# Fitting an antibody to a charged, helical toxin surface

A surface that mixes exposed hydrophobic side chains with charged ones poses a chemical problem: a binder has to cover the nonpolar groups while giving the charges partners to replace the water they lose. Such a site, largely helical, lies on the bacterial cytotoxic translational repressor of a toxin-antitoxin stability system, the target of this antibody Fv. Nothing was measured at the bench, and every structure and outcome here was computed.

Target sequence: MKWIIETTKKAGKQLNKLPESARLAYFTLAKEMELYGPYRTNWQHYGKLKNSDDCYHCHIVSGKPTYVVCWEIQDKKLKILEVYYVGTHENVPY

Starting Fv: VH: EVQLLESGGGLVQPGGSLRLSCAASGFTSSLAIMSWVRQAPGKGLEWVSAIYIKFGFTYYADSVKGRFTISRDNSKNTLYLQMNSLRAEDTAVYYCAKDDSHVDYWGQGTLVTVSS VL: DIQMTQSPSSLSASVGDRVTITCRASQSIGRLLNWYQQKPGKAPKLLIYAADILNSGVPSRFSGSGSGTDFTLTISSLQPEDFATYYCQQDYDSPLYTFGQGTKVEIK

Co-folded model of the target and the binder:
Amino acid sequence: MKWIIETTKKAGKQLNKLPESARLAYFTLAKEMELYGPYRTNWQHYGKLKNSDDCYHCHIVSGKPTYVVCWEIQDKKLKILEVYYVGTHENVPY
Amino acid sequence: EVQLLESGGGLVQPGGSLRLSCAASGFTSSLAIMSWVRQAPGKGLEWVSAIYIKFGFTYYADSVKGRFTISRDNSKNTLYLQMNSLRAEDTAVYYCAKDDSHVDYWGQGTLVTVSS
Amino acid sequence: DIQMTQSPSSLSASVGDRVTITCRASQSIGRLLNWYQQKPGKAPKLLIYAADILNSGVPSRFSGSGSGTDFTLTISSLQPEDFATYYCQQDYDSPLYTFGQGTKVEIK
Repeated sequence: MKWIIETTKKAGKQLNKLPESARLAYFTLAKEMELYGPYRTNWQHYGKLKNSDDCYHCHIVSGKPTYVVCWEIQDKKLKILEVYYVGTHENVPY
Repeated sequence: EVQLLESGGGLVQPGGSLRLSCAASGFTSSLAIMSWVRQAPGKGLEWVSAIYIKFGFTYYADSVKGRFTISRDNSKNTLYLQMNSLRAEDTAVYYCAKDDSHVDYWGQGTLVTVSS
Repeated sequence: DIQMTQSPSSLSASVGDRVTITCRASQSIGRLLNWYQQKPGKAPKLLIYAADILNSGVPSRFSGSGSGTDFTLTISSLQPEDFATYYCQQDYDSPLYTFGQGTKVEIK
């Protein structure tokens, strides 16, 4: 059973502003999460955010700038997660 | 239920235009993609173009950029491929394909022949 | 572009034989690789996705394995209806798919 990948309206707008390479990297991550779940230890700088319940992040493009994705597990039983940030490392919400 | 039905193929002279249609329904994923994949006679599969249904982002193979336009009409559940400035090397069976987590449904294909 | 190279280009085998087809990616694609079967005059049919997950309705004699750059499709006991061309396809750089060149399987 696959995971449901939701995006906030803010994250959806952020996807529109990404350069093509970062947007493609995001969709690779999203497909992996859909098939294999939110625990993406194979992605650079993957980790749980300490000041939150079930929020995670990773880097999708390293460089200038570095691009980061943040997501929250909404429901482990129903397999729902929500991406709430896709953008540069400078503006991450943690 | 997913049903994919292509139409609009035919014989056209070089430099001409055709519009292909693909009726499609039954999307479940927010990551769903519709794509066109072609196969020249006796050759392998070649990806042509794709669109993310929810987000509207479009992508094209280098061989068709500037000549082909992918679009959708959500009210009719129809995917389109507008093909302009056609060349002999565009001769192929054109398939539409649905990717709803993985590419799991293909249409039967529509033949496009570009010849004098 | 991620290039996909299949081997062999063609093979002949008898009913009941074990058949192995390989696919190599030009860079790591994790397990995001699909296998298709295509019979003459027909659209491709998905056999395996995510390297090793059998698609619904596909006979259990088909199996897939691999990760990273090297992938294998196996038919454990070839049947007459398995005469077809087989394609691998990377799904890592979605929606910018790349297909292998195909492997034609002929039954003696």

Numbering runs sequentially along each chain, not by an antibody convention. Antibody residues are marked heavy or light, and all others are the target's. A script made each mutant from the running best, initially the starting Fv.

## The polar contacts of CDR-H3 and the neighbouring CDR-L3

The first mutant combined heavy S101D in CDR-H3 with light P95F in CDR-L3, and ranked far lower than the start. Heavy S101 had hydrogen-bonded to target K2 and E34, and through its backbone to K31, whereas light P95 had only grazed L24. The mutant could not be placed reliably on the target. Aspartate may have repelled E34, though replacing a proline could also have reshaped CDR-L3.

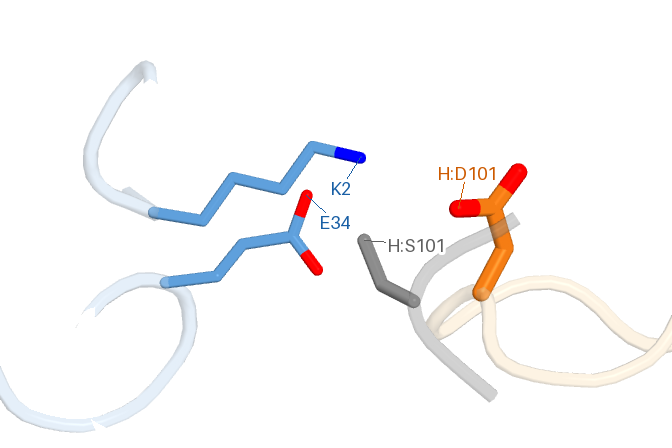
Heavy S101D is overlaid on the earlier pose, with the old side chain gray, the new one orange, and target K2 and E34 blue. Each close-up shows one of several predicted models, with close polar atoms joined by dashes; the text goes by what most predictions agree on, which may be fewer bonds.

With heavy S29Y in CDR-H1 and heavy S101A, predicted affinity was far lower. Both serines had hydrogen-bonded to target E34, and no dependable complex emerged without them. Alanine lacks a hydroxyl and tyrosine holds its own much farther out, so either substitution could have deprived E34 of a partner.

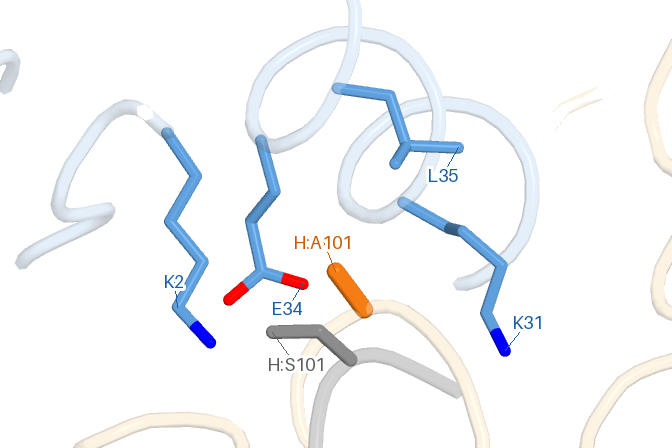
Heavy S101A is shown with target K2, K31, E34 and L35.

Light S94P, in CDR-L3, was predicted to bind more tightly and became the running best. The serine had brushed target L24, F27 and K31, and proline added only a glancing contact with T28. These contacts explained little, but proline restricts the backbone and may have steadied a useful loop shape.

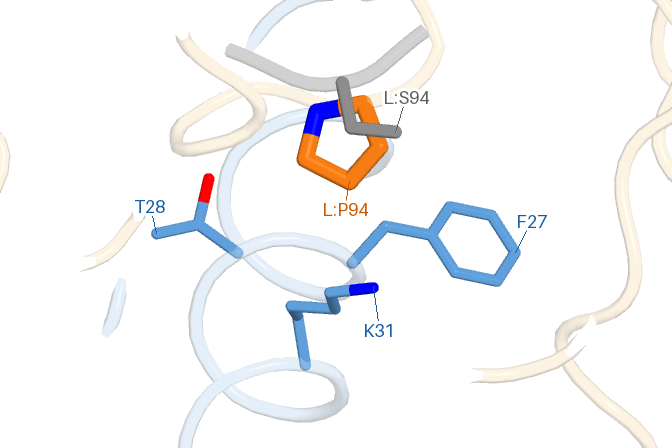
Light S94P is shown with target F27, T28 and K31.

## The heavy-chain loops and the CDR-L1 rim

Heavy S30G in CDR-H1, together with heavy Y59R in CDR-H2, ranked far lower than the new running best. Heavy S30 had hydrogen-bonded to the backbone of target I5, and heavy Y59 had rested against E20 and L24. The mutant's binding geometry was uncertain. Arginine might in principle pair with E20, but losing the aromatic ring, the serine hydroxyl or both plausibly cost more.

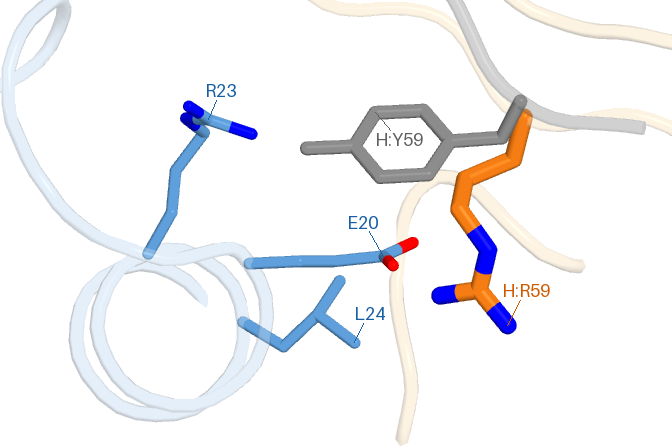
Heavy Y59R is shown with target E20, R23 and L24.

A mutant carrying heavy S101N and, in CDR-L1, light R31S was predicted to bind far more weakly. Heavy S101 had sat against target K2 while keeping its hydrogen bonds, and light R31 had merely skimmed Y36. No trustworthy new contacts could be assigned. Asparagine can form hydrogen bonds too, but its greater length may have suited the space poorly.

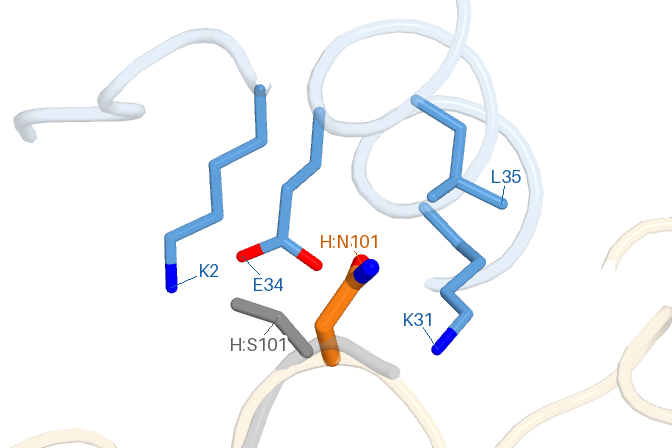
Heavy S101N is overlaid on the earlier pose beside target K2, K31, E34 and L35.

At the same positions, heavy S101L and light R31F gave a far lower predicted affinity. The complex was again ill defined, leaving no evidence that phenylalanine stacked on target Y36. Leucine would have put a nonpolar group between the charges of K2 and E34, a likely penalty, although its effect was not isolated.

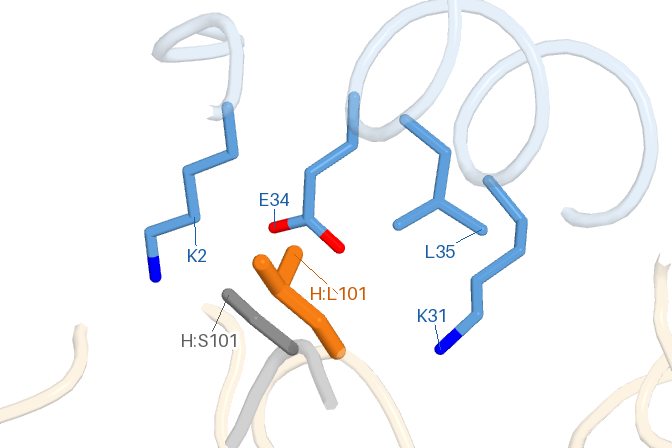
Heavy S101L is overlaid on the earlier pose beside target K2, K31, E34 and L35.

Pairing heavy L31F in CDR-H1 with light R31L produced a mutant that ranked far lower. Heavy L31 had nestled among target F27, A30 and E34, and the mutant found no convincing placement. A rigid ring may have crowded that spot. However, every mutant that replaced light R31 had fared badly, so a role for the arginine could not be excluded despite its faint contact with Y36.

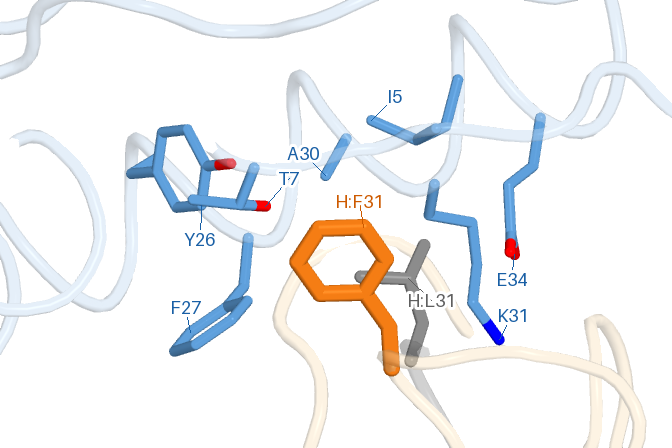
Heavy L31F is shown with target I5, T7, Y26, F27, A30, K31 and E34.

Heavy S29A alone was predicted to bind more weakly. The serine's hydrogen bond to target E34 disappeared and alanine made no lasting contact, although light P94 settled against K31. Because this substitution removed only a hydroxyl, it was fairly direct evidence that the hydrogen bond helped in the model.

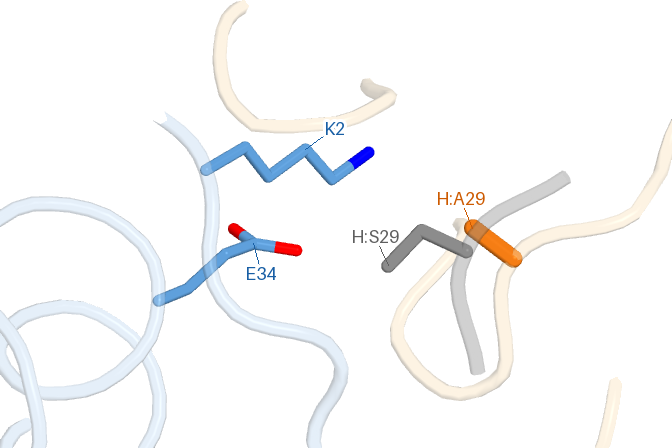
Heavy S29A is shown with target K2 and E34.

## Around the target helix bearing T28 and K31

With heavy T58I in CDR-H2 and heavy D104F in CDR-H3, predicted affinity was far higher, and both joined light S94P in the running best. Neither position made a persistent target contact before or after. Elsewhere, heavy L31 gained packing against target K31, and heavy H102 hydrogen-bonded to the K31 backbone and leaned on E34, while light D91 lost its salt bridge to K31. The benefit was therefore probably indirect, perhaps through repositioned loops, and could not be assigned to either substitution.

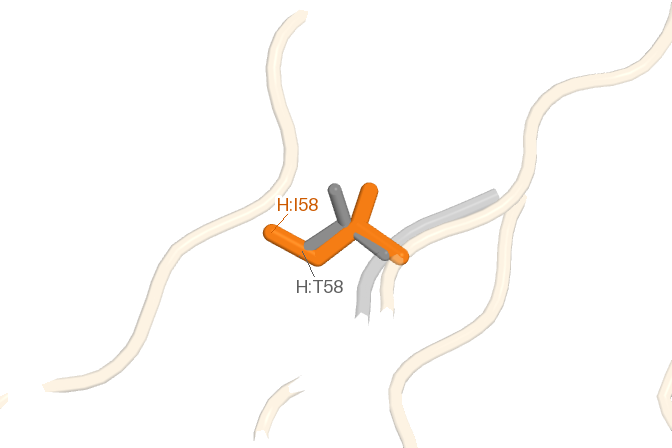
Heavy T58I is shown with no target residue near enough to draw.

The mutant with heavy L31S and heavy S101E ranked far lower. Heavy L31 had by then lain against target I5, F27, A30, K31 and E34, while heavy S101 had contacted K2 and E34, with a backbone hydrogen bond to K2. The new arrangement could not be modelled with confidence. Serine probably left the hydrophobic patch uncovered, and glutamate may have brought like charges together at E34.

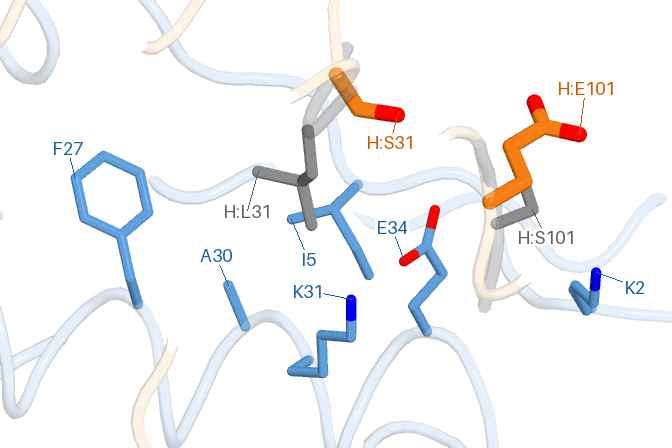
Heavy L31S and heavy S101E are shown with target K2, I5, F27, A30, K31 and E34.

Light Y92D, a single substitution in CDR-L3, was predicted to bind far more weakly. The tyrosine had packed against target T28 and hydrogen-bonded to it through its backbone, and without it the Fv had no reliable orientation. Aspartate retains those backbone groups, so the loss probably came from removing the ring or adding negative charge near E32.

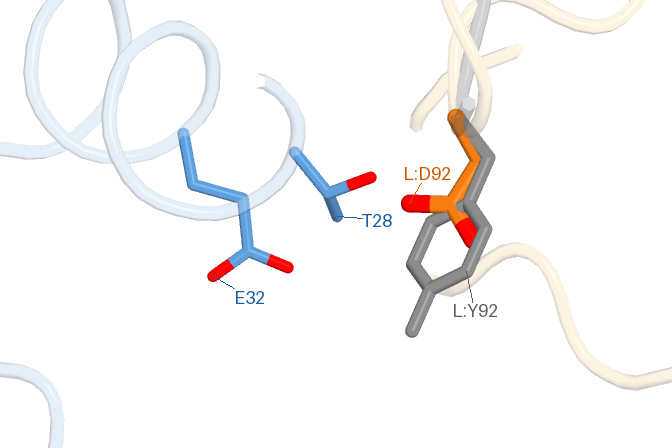
Light Y92D is overlaid on the earlier pose beside target T28 and E32.

Light G30S in CDR-L1 with light D93L in CDR-L3 ranked higher, and both were carried into the running best. The new serine just reached target E32, where glycine had made no stable contact. Leucine touched T28 as lightly as aspartate had, and heavy L31 lost its packing against E34. These contacts did not explain the gain, though removing a negative charge near E32 may have helped.

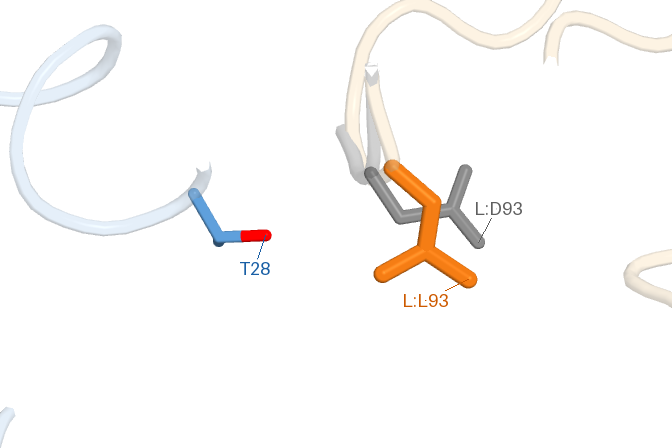
Light D93L is shown with target T28.

## From the target's N-terminal strand to the centre of the site

Predicted affinity was lower for heavy S30V combined with heavy H102F in CDR-H3. Valine exchanged the hydrogen bond to the target I5 backbone for glancing contacts with I5, E6 and T7. Phenylalanine kept the histidine's packing against K31, E34 and L35 and added K2, but lost the hydrogen bond to the K31 backbone. Light L32 and light D91 regained their contacts with K31, while heavy L31 parted from K31 and heavy S101 from K2. The added contacts apparently did not repay the lost ones, although the substitutions were not tested separately.

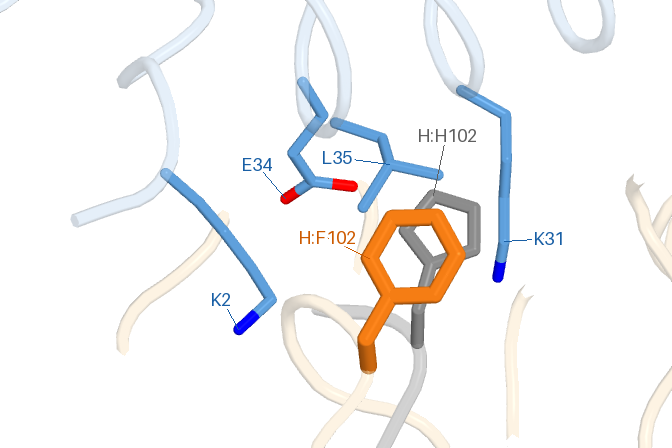
Heavy H102F is shown with target K2, K31, E34 and L35.

Heavy F55Y, in CDR-H2, left predicted affinity about unchanged and was not kept. The ring still lay against target L15 and F27, and its new hydroxyl hydrogen-bonded to T7. Polar groups must give up water to bond with each other, which may have cancelled the benefit.

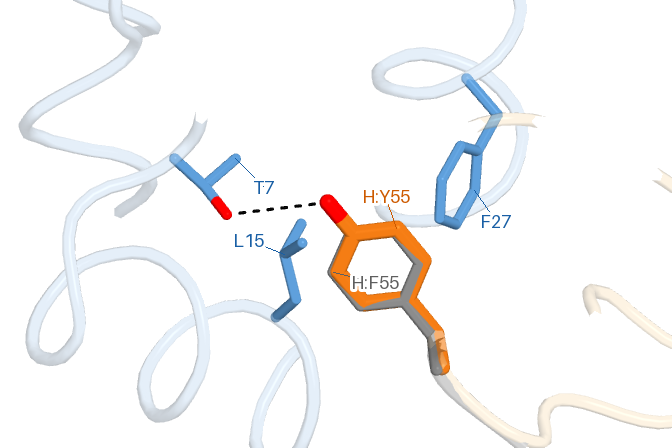
Heavy F55Y is shown with target T7, L15 and F27.

Heavy S101P plus the framework substitution light Y49E ranked far lower. Proline retained a backbone hydrogen bond to target K2 but lost the serine's packing there and its hydrogen bond to E34. Glutamate formed a salt bridge with K2, replacing a tyrosine that had hydrogen-bonded to K2 and packed against K2 and L35. Heavy L31 shifted from K31 to E34, heavy F55 reached T7, and heavy H102 met K2 but lost its bond to the K31 backbone. The new charge pair seemed a poor exchange for the disturbed network.

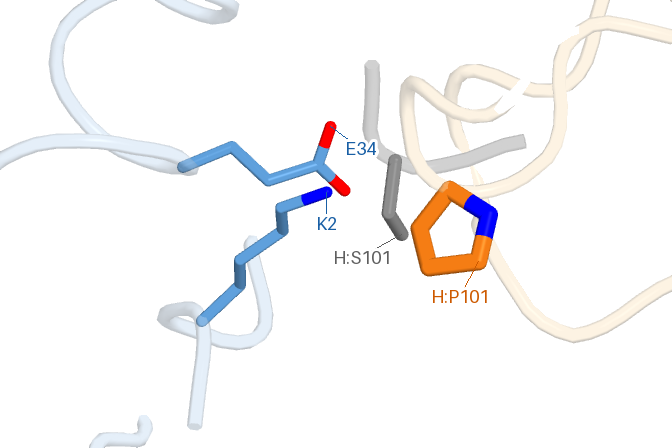
Heavy S101P is shown with target K2 and E34.

Heavy D99E in CDR-H3 with light P94V ranked about level with the running best, which was retained. Glutamate preserved the salt bridge to target K31, and valine packed against F27 as well as K31. A hydrogen bond to E34 passed from heavy S101 to heavy H102, while heavy L31 gained contact with E34 and light A50 with L35. Conserving the charge and a compact nonpolar side chain probably made the pair tolerable, and suggested that proline was not uniquely suitable.

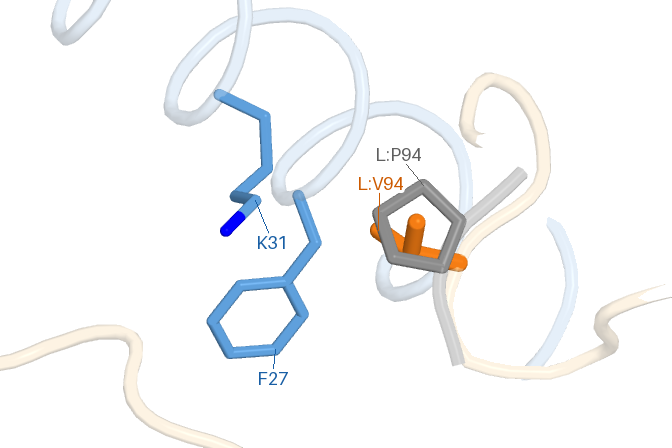
Light P94V is shown with target F27 and K31.

## The interface as a whole

The best design carried heavy T58I and D104F with light G30S, D93L and S94P. It was predicted to bind far more tightly than the start, and its interface was modelled with confidence.

Final Fv: VH: EVQLLESGGGLVQPGGSLRLSCAASGFTSSLAIMSWVRQAPGKGLEWVSAIYIKFGFIYYADSVKGRFTISRDNSKNTLYLQMNSLRAEDTAVYYCAKDDSHVFYWGQGTLVTVSS VL: DIQMTQSPSSLSASVGDRVTITCRASQSISRLLNWYQQKPGKAPKLLIYAADILNSGVPSRFSGSGSGTDFTLTISSLQPEDFATYYCQQDYLPPLYTFGQGTKVEIK

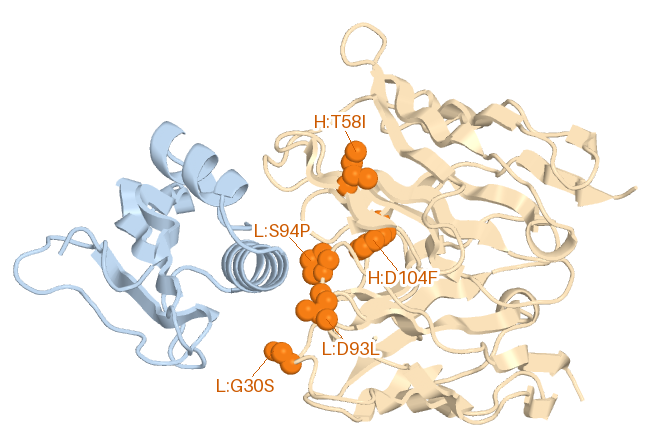
The final complex is shown with the target pale blue, the Fv pale orange, and side chains that differ from the start as orange spheres.

The predictions favored hydrophobic cover for target L15, L24 and F27, supplied by heavy L31, Y52, F55, F57 and Y59 and light L96, though several of these were never varied. Target T28 was served by the aromatic light Y92. Target K31 suited an acidic side chain at heavy 99, a compact nonpolar one at light 94, and a backbone hydrogen bond from heavy H102. Around K2, I5 and E34, the predictions favored small hydroxyl side chains at heavy 29, 30 and 101, with light Y49 alongside. Isoleucine at heavy 58 and phenylalanine at heavy 104 were favored as a pair despite lying outside the contact surface.

The clearest substitutions to avoid were aspartate at light 92 and loss of the hydroxyl at heavy 29. Every replacement of heavy S101 or heavy L31 also ranked far lower, although always alongside another substitution. Overall, the predictions favored preserving the existing hydrogen bonds and packing while adjusting the loop residues around them.